User: How does a binder grip a patch of exposed methionine, isoleucine and phenylalanine when acidic side chains line its rim? The target is phosphoenolpyruvate--glycerone phosphotransferase, and the design is a 74-residue minibinder.

Target sequence: MTDYGIVIVSHQKDVAKGIVALIREVAKDVAITYVGGTEDGGIGTSFEQVAAAISQNPKDKLLAFFDLGSAKMNLEIAIEMSDKQVELMLVPILEGSYTAAALLQANAAIDMIESELSEMTLNK

Starting binder: NPFENETEEERLERERREKLEQIEELMEELAEGGKMSPRKYRRVRKRIEELLEYEDADLDEVLDALRYLIRRFQ

The predicted pose of the binder on its target:
């Protein structure tokens, strides 16, 4: 499904970058935007950066992955502000995003991707 | 210092109450700014209210998001 992109949000910049580096090995054509850490490089998230990661992704349909609770909160608010269709994925950030990216690269239908991810679901 | 004899627990509760008041003030300011559509404002307000129902809600992160939104929609 070429209509979907991926957004990665972590509390730490290097975690986000590392996840994206792994994903790009298997998903060279998938649109990925990411953010991690605060604007000054500390631990946490920045709402402005999260909102930017959504808006700057070239796709209008997004699967969003996060690691910790305040990243989820920023995503939830940013999703309400966005005109894009953003699905918040309650799955492990690395395993979930890697699986979704690999399946998107292989042109899997979105319902198959959601089915595979549903087996990983956290805190439902 | 009017708070000199305040316990740690009392200080944390006062700070939490102050942050909740700030959140409400910023939401009112966002509504009054007029650049956010009423529908989008109601969705954001509802989401924030849902997040605040959690006991461990990070009030500083909510304030950060609201301050950004005010700057963008002022």

Reply: It has to cover the greasy surface while leaving the acids in water or beside polar partners. All structures and outcomes here are computed predictions, not assay measurements. The starting design, our current lead, lays its second and third helices across target Phe47, Met73, Ile77 and Met81, with salt bridges to target Glu48, Glu80 and Asp83.

User: If A65N is made in the binder, would you call the result stronger or weaker?

Reply: Weaker, by prediction. Binder Ala65, in helix 3, rests against target Phe47 and Ile77. With asparagine, no reliable complex emerges, perhaps because a larger, polar group fits poorly on that nonpolar surface.

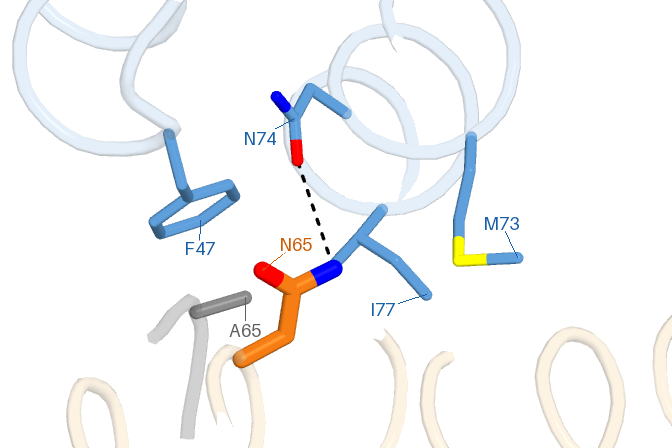
A65N is shown with the old side chain in gray, the new in orange, and target Phe47, Met73, Asn74 and Ile77 in blue. Dashes in these pictures mark polar contacts in a single prediction; the text counts only contacts that most of the models share.

User: Do M36L, K40R, R43L and Y68E together compromise recognition of the target?

Reply: Yes, predicted recognition is compromised. In the current lead, binder Met36 and Lys40 touch target Met81, Lys40 and Arg43 pair with target Asp83 and Glu80, and Tyr68 lies on target Phe47 and Glu48. The variant's placement is uncertain. Removing a positive charge and adding a negative one may suit the acidic rim badly.

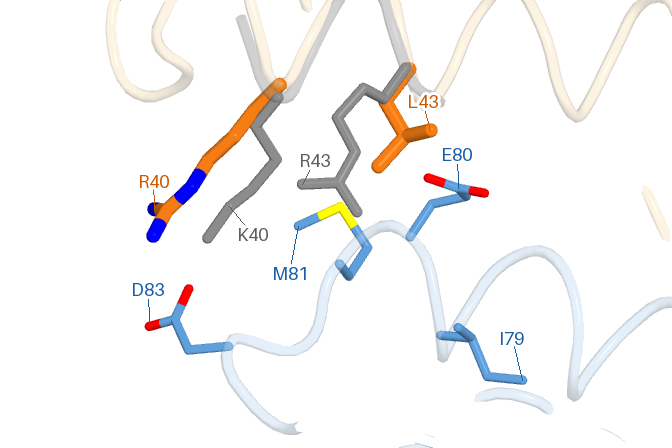
K40R and R43L appear near target Glu80, Met81 and Asp83, with the variant overlaid on the earlier design's pose.

User: Relative to the current lead, would K40N, D58N, Y68W and F73Y be expected to raise or lower binding?

Reply: Lower it, most likely. Asparagine cannot reproduce binder Lys40's salt bridge. Binder Asp58 only grazes target Met73, while Tyr68 and Phe73 cover target Phe47 and Met81, respectively. The new contacts cannot be assigned reliably, and no single edit can be blamed.

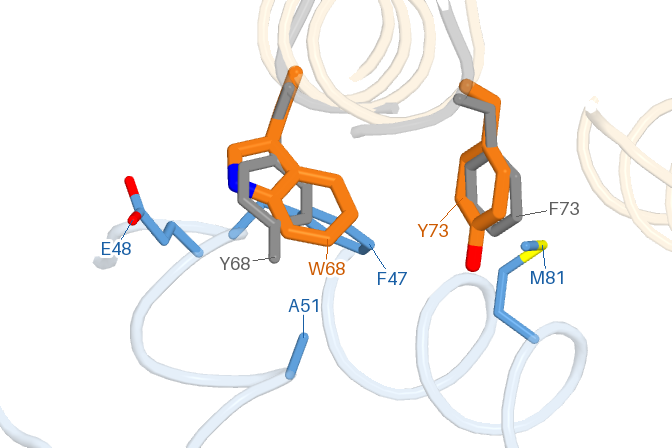
Y68W and F73Y are drawn with target Phe47, Glu48, Ala51 and Met81.

User: Are K40P, R47K, L51V and L69F tolerated without loss of affinity?

Reply: Yes, predicted affinity is about unchanged, and the current lead stays. Binder Pro40 gives up the lysine's contacts, Val51 loses target Ile77, and Phe69 loses target Phe47. Binder Lys47 drops the salt bridge to target Glu80 but reaches Ile77. Gains elsewhere may compensate: binder Tyr54 hydrogen-bonds to target Glu76, and binder Tyr68 meets target Ala51.

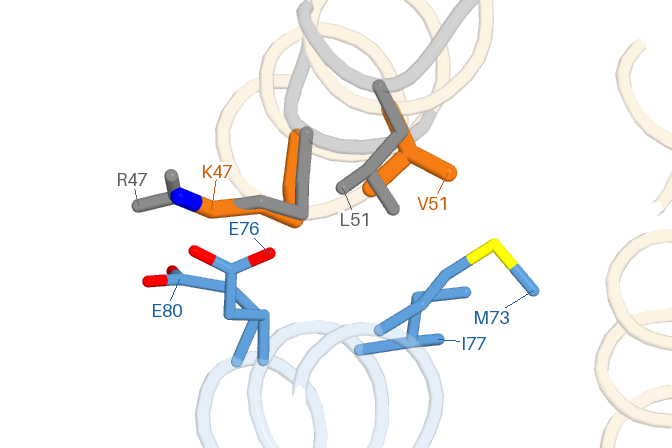
R47K and L51V face target Met73, Glu76, Ile77 and Glu80.

User: What is your best estimate for R47D, L51V, E61D and L69Y: do they strengthen, weaken or preserve binding?

Reply: They weaken it, by this estimate. Binder Arg47 pairs with target Glu80, so aspartate there could be repelled. The other edits shorten binder Leu51 and Glu61, both against target Met73, and replace Leu69 with a hydroxyl-bearing ring near target Phe47. Without a dependable model of the complex, the cause stays open.

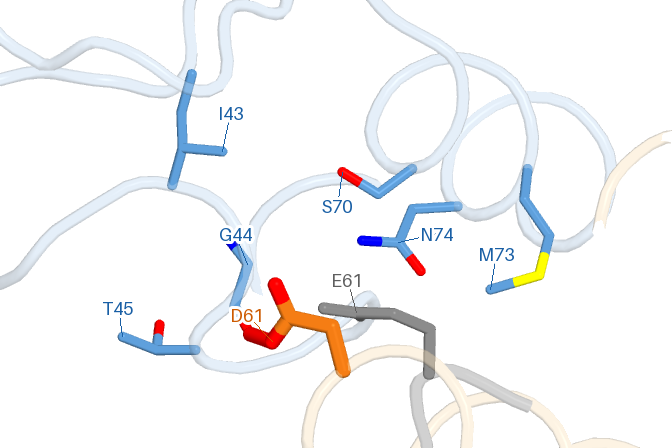
E61D is shown near target Ser70, Met73 and Asn74.

User: Rank Y68F against the current lead: which binds more strongly?

Reply: Neither; they look equivalent in the predictions, so tyrosine stays. Phenylalanine retains the ring that binder Tyr68 sets against target Phe47 and Glu48. The hydroxyl may be dispensable, though how this variant docks is doubtful.

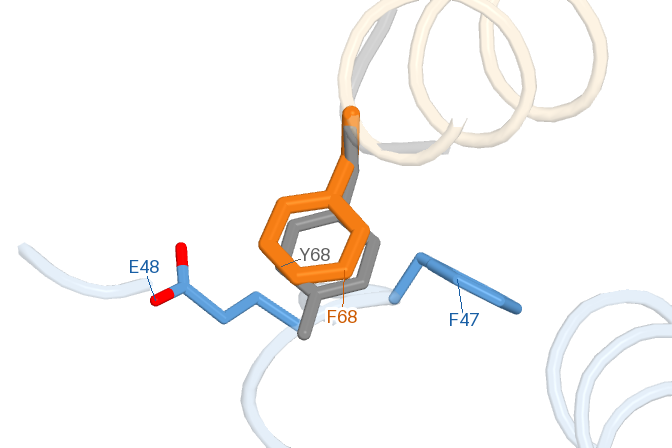
Y68F appears beside target Phe47 and Glu48.

User: Would K40L alone make a stronger or weaker binder?

Reply: Weaker, as modelled, with no well-defined binding position. Binder Lys40, in helix 2, touches target Met81, hydrogen-bonds to its backbone and pairs with target Asp83. Leucine can make neither polar interaction. That plausibly costs something, although the earlier proline variant suggests the loss can be offset.

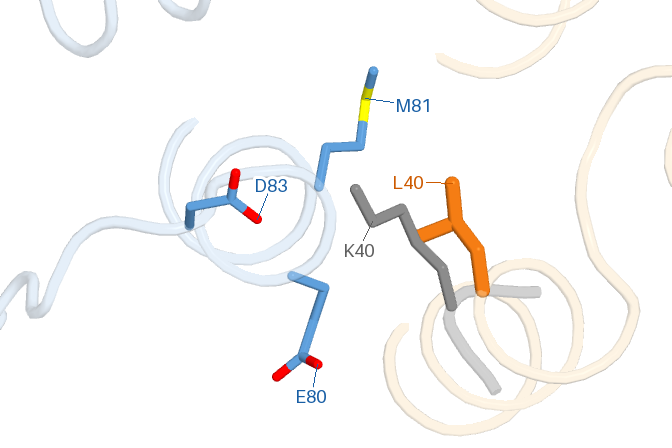
K40L is drawn with target Glu80, Met81 and Asp83.

User: Does L51I compromise recognition?

Reply: No, predicted recognition improves, and this variant becomes the current lead. Binder Leu51, in helix 2, contacts target Met73 and Ile77; isoleucine keeps both and also reaches Glu76. The two side chains are isomers, which points to better shape matching. Valine branches similarly but is shorter, and in the earlier combination that docks reliably it reaches only Met73.

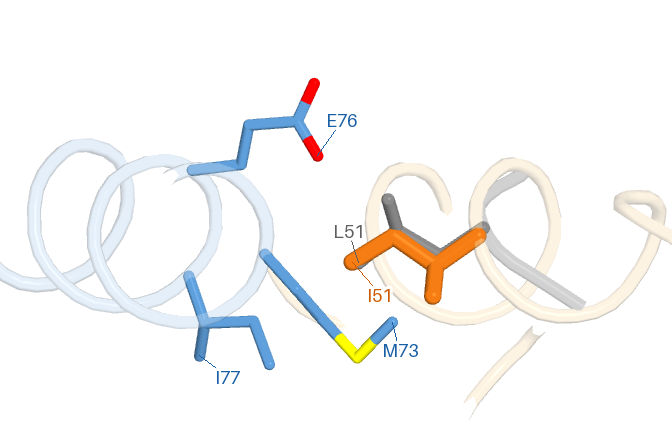
L51I faces target Met73, Glu76 and Ile77.

User: Would V44E, I51T, L69F and R72Y be expected to raise or lower binding?

Reply: Lower it, most likely, and by a lot. Binder Val44 sits against target Glu80 and Met81, so glutamate would put acid beside acid. Threonine makes binder position 51 smaller and more polar, Phe69 adds bulk, and Arg72 has no lasting contact to lose. These are only possible causes, since the variant cannot be placed with confidence.

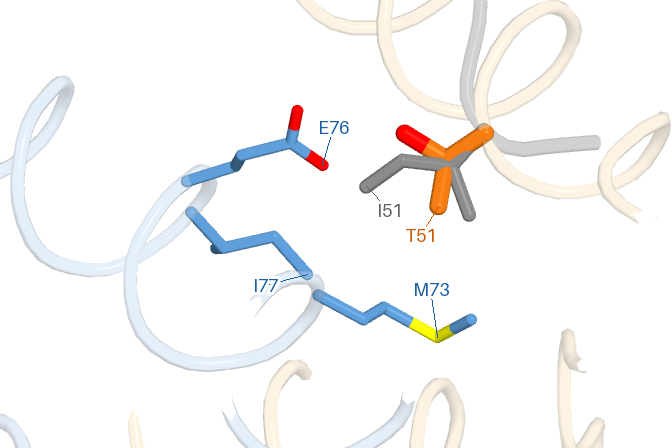
I51T appears with target Met73, Glu76 and Ile77, the variant being superimposed on the earlier design's pose.

User: Is Y54E tolerated without loss of affinity?

Reply: Yes, with computed affinity about the same. Neither tyrosine nor glutamate at this binder loop position holds a steady contact in this comparison. The edit is not carried forward.

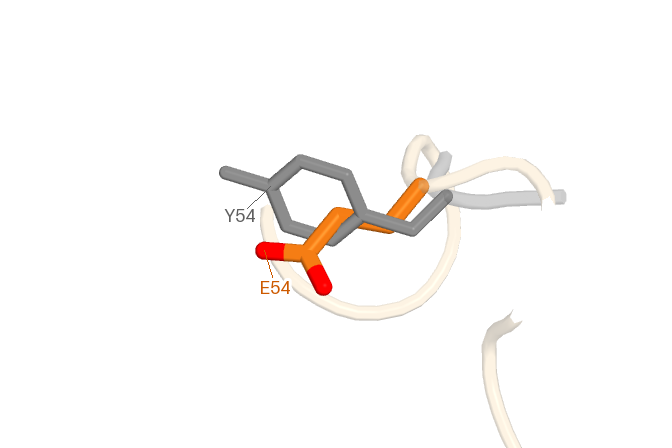
Y54E is shown with no target residue near enough to draw.

User: By your best estimate, does R45K strengthen, weaken or preserve binding?

Reply: It is predicted to preserve it. Binder position 45 is in helix 2, but neither side chain engages the target. Binder Met36 slips off target Met81 without evident cost, and the current lead stays.

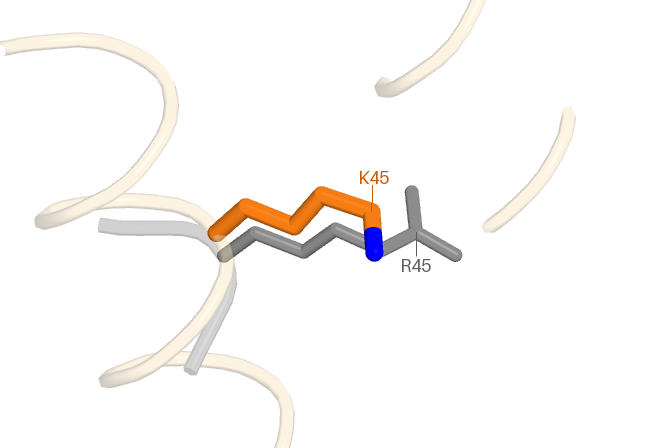
R45K is shown without target residues, none being close enough.

User: Rank a variant with N5G, E9R, M36L and L69I against the current lead: which binds more strongly?

Reply: The variant appears stronger in the predictions, so all four edits enter the current lead. Binder positions 5 and 9 make no steady target contact before or after. Binder Leu36 touches target Met81 as methionine does, and Ile69 keeps leucine's contacts with target Phe47 and Met81. The contacts do not explain the gain, and no edit is isolated.

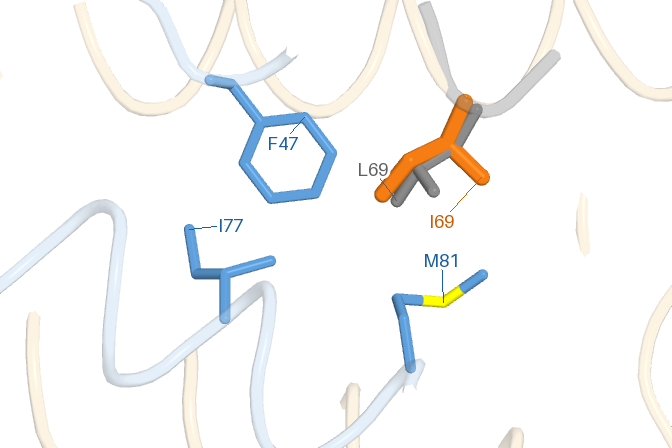
L69I is drawn with target Phe47, Ile77 and Met81.

User: With F73H, would you call the binder stronger or weaker?

Reply: Neither; predicted binding is comparable, and phenylalanine stays. Binder Phe73, at the end of helix 3, leans on target Met81, whereas the more polar histidine only brushes it. That contact seems to contribute little.

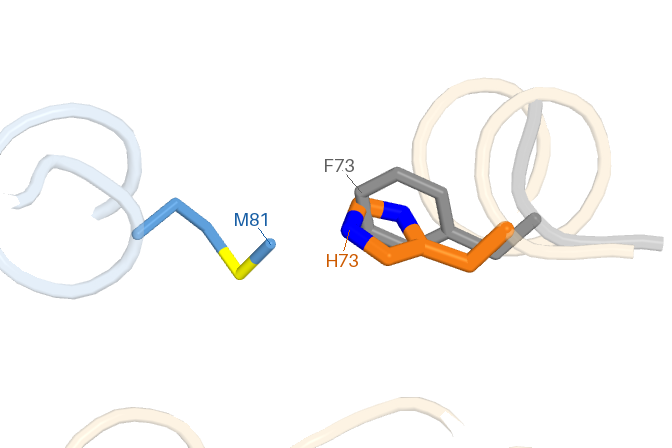
F73H appears beside target Met81.

User: Does A65W compromise recognition of the target?

Reply: Yes, severely, according to the prediction. Binder Ala65 sets just a methyl group against target Phe47, and the tryptophan variant finds no convincing fit. Together with the asparagine result, this suggests there is little spare room here.

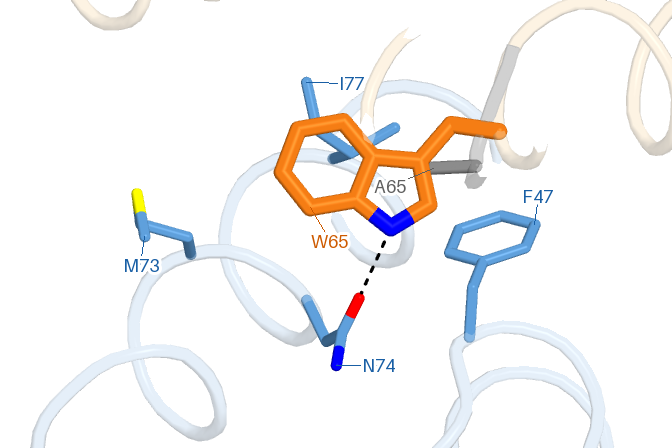
A65W is shown among target Phe47, Met73, Asn74 and Ile77.

User: Would you expect V62L, Y68M, I69V and R72I to raise or lower binding?

Reply: They are expected to lower it sharply. Yet along helix 3, Leu62 still meets target Met73, Met68 keeps target Phe47 and Glu48, and Val69 keeps target Phe47 and Met81. Binder Ile72 and Phe73 even gain contact with target Phe47. The contacts leave this loss unexplained; touching the same partners need not mean fitting them equally well.

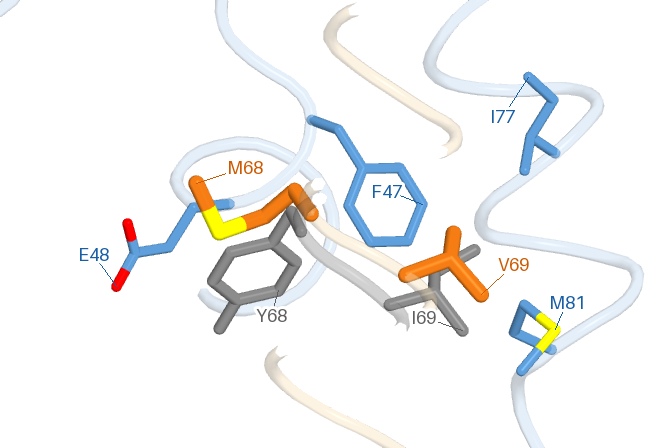
I69V and Y68M face target Phe47, Glu48, Ile77 and Met81.

User: Is E61V tolerated without loss of affinity?

Reply: Yes, and predicted affinity even improves, making this the current lead. Just before the edit, binder Glu61 in helix 3 contacts only target Met73; valine nestles against Ser70, Met73 and Asn74. Binder Tyr54 and Asp58 also settle onto target Met73, and Tyr54 reaches target Glu76, while binder Val62 loses Met73. A compact, uncharged side chain probably costs less to bury and may let the neighboring loop close in.

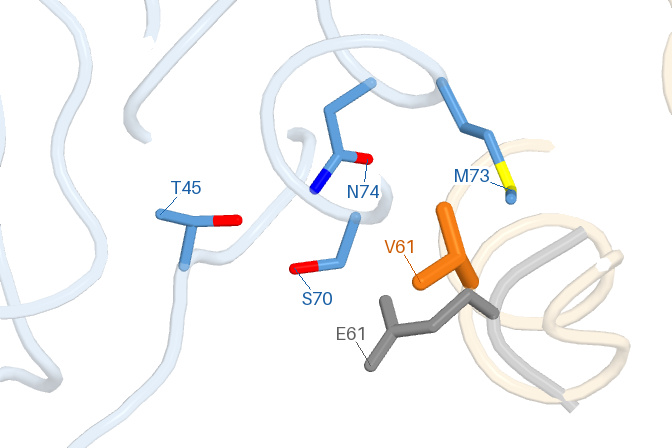
E61V is drawn with target Thr45, Ser70, Met73 and Asn74.

User: On this new background, do you estimate that F73H strengthens, weakens or preserves binding?

Reply: Preserves it, by this estimate. Again the binder's histidine only skims target Met81, where phenylalanine makes fuller contact. The current lead keeps Phe73.

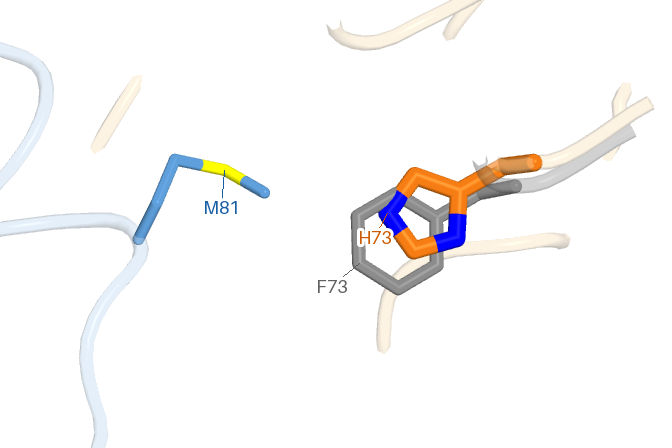
F73H is shown next to target Met81.

User: Which binds more strongly, the current lead or a variant with L36M, I51V, Y54S and A65V?

Reply: The current lead, by a wide predicted margin. Binder Met36 hardly reaches target Met81, Val51 loses target Glu76 and Ile77, and Ser54 loses the tyrosine's packing and its hydrogen bond to target Glu76. Binder Val65 still touches target Phe47 and Ile77, but Val61 withdraws from target Ser70 and Asn74. Looser packing around target Met73 is a plausible collective cause.

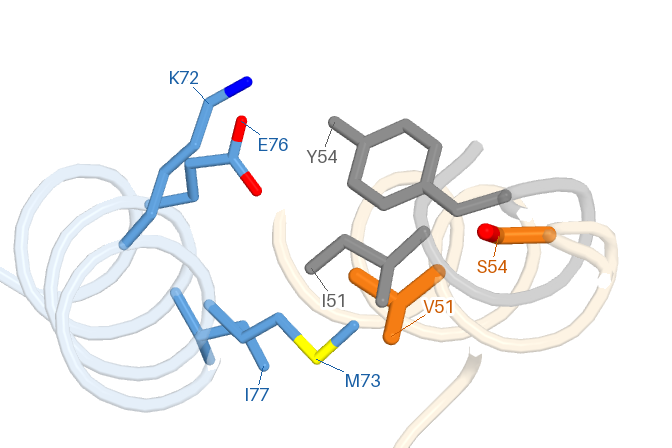
I51V and Y54S appear with target Lys72, Met73, Glu76 and Ile77.

User: If A57V, D64L, A65L and Y68L are made, is the binder stronger or weaker?

Reply: Far weaker, as computed, and its position on the target is unresolved. In the current lead, binder Ala57 grazes target Met73, Asp64 hydrogen-bonds to the backbone of target Phe47, and Ala65 and Tyr68 press against that same residue. Leucine's side chain cannot hydrogen-bond at 64, may crowd 65 and offers no ring at 68. These effects cannot be separated.

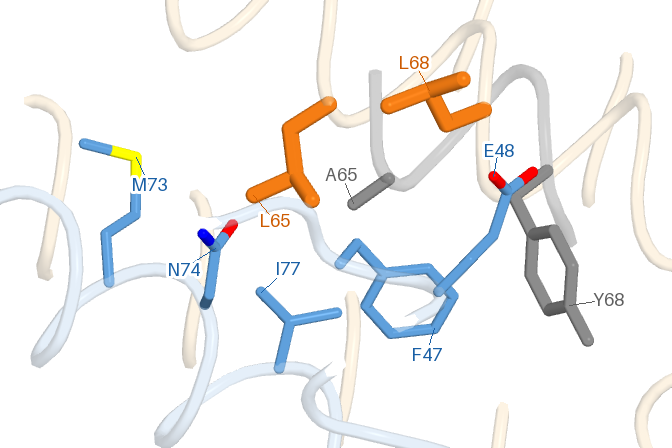
A65L and Y68L are drawn with target Phe47, Glu48, Met73 and Ile77.

User: Which design comes out best overall?

Reply: The one carrying N5G, E9R, M36L, L51I, E61V and L69I. It is predicted to bind far better than the starting design, and its interface is modelled with confidence.

Final binder: NPFEGETERERLERERREKLEQIEELMEELAEGGKLSPRKYRRVRKRIEEILEYEDADLDVVLDALRYIIRRFQ

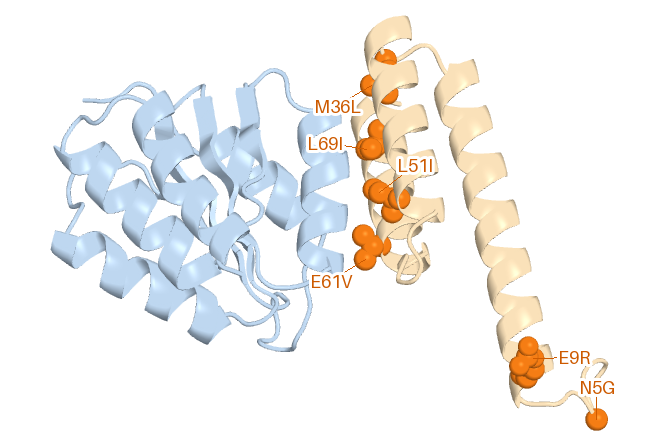
The whole final complex shows the target in pale blue and the binder in pale orange, with side chains that differ from the start as orange spheres.

User: What does this target want from a binder?

Reply: The predictions favor closely fitted nonpolar side chains over target Met73 and Ile77. The clearest evidence is for binder Ile51 and Val61, each an improvement on its own. They also favor alanine at binder position 65, facing target Phe47 and Ile77: every variant with something larger there fares worse.

Around that center, binder Tyr68 and Ile69 cover target Phe47, binder Ile48 meets target Ile77, and binder Leu36, Val44 and Ile69 surround target Met81. A tyrosine or phenylalanine ring appears suitable at 68, and aliphatic side chains at the others, though that rests on contacts and combined edits. Binder positions 45 and 73 tolerate the single edits tried. So does 54 before Val61 arrives, after which its tyrosine joins the interface.

At the rim, the predictions favor positive partners for the acids: binder Lys40 for target Asp83, and binder Arg43 and Arg47 for target Glu80, with only Lys40 tested alone. They argue against bulk at binder position 65 and, less directly, against shrinking Ile51 or placing new acids opposite target Glu48 and Glu80.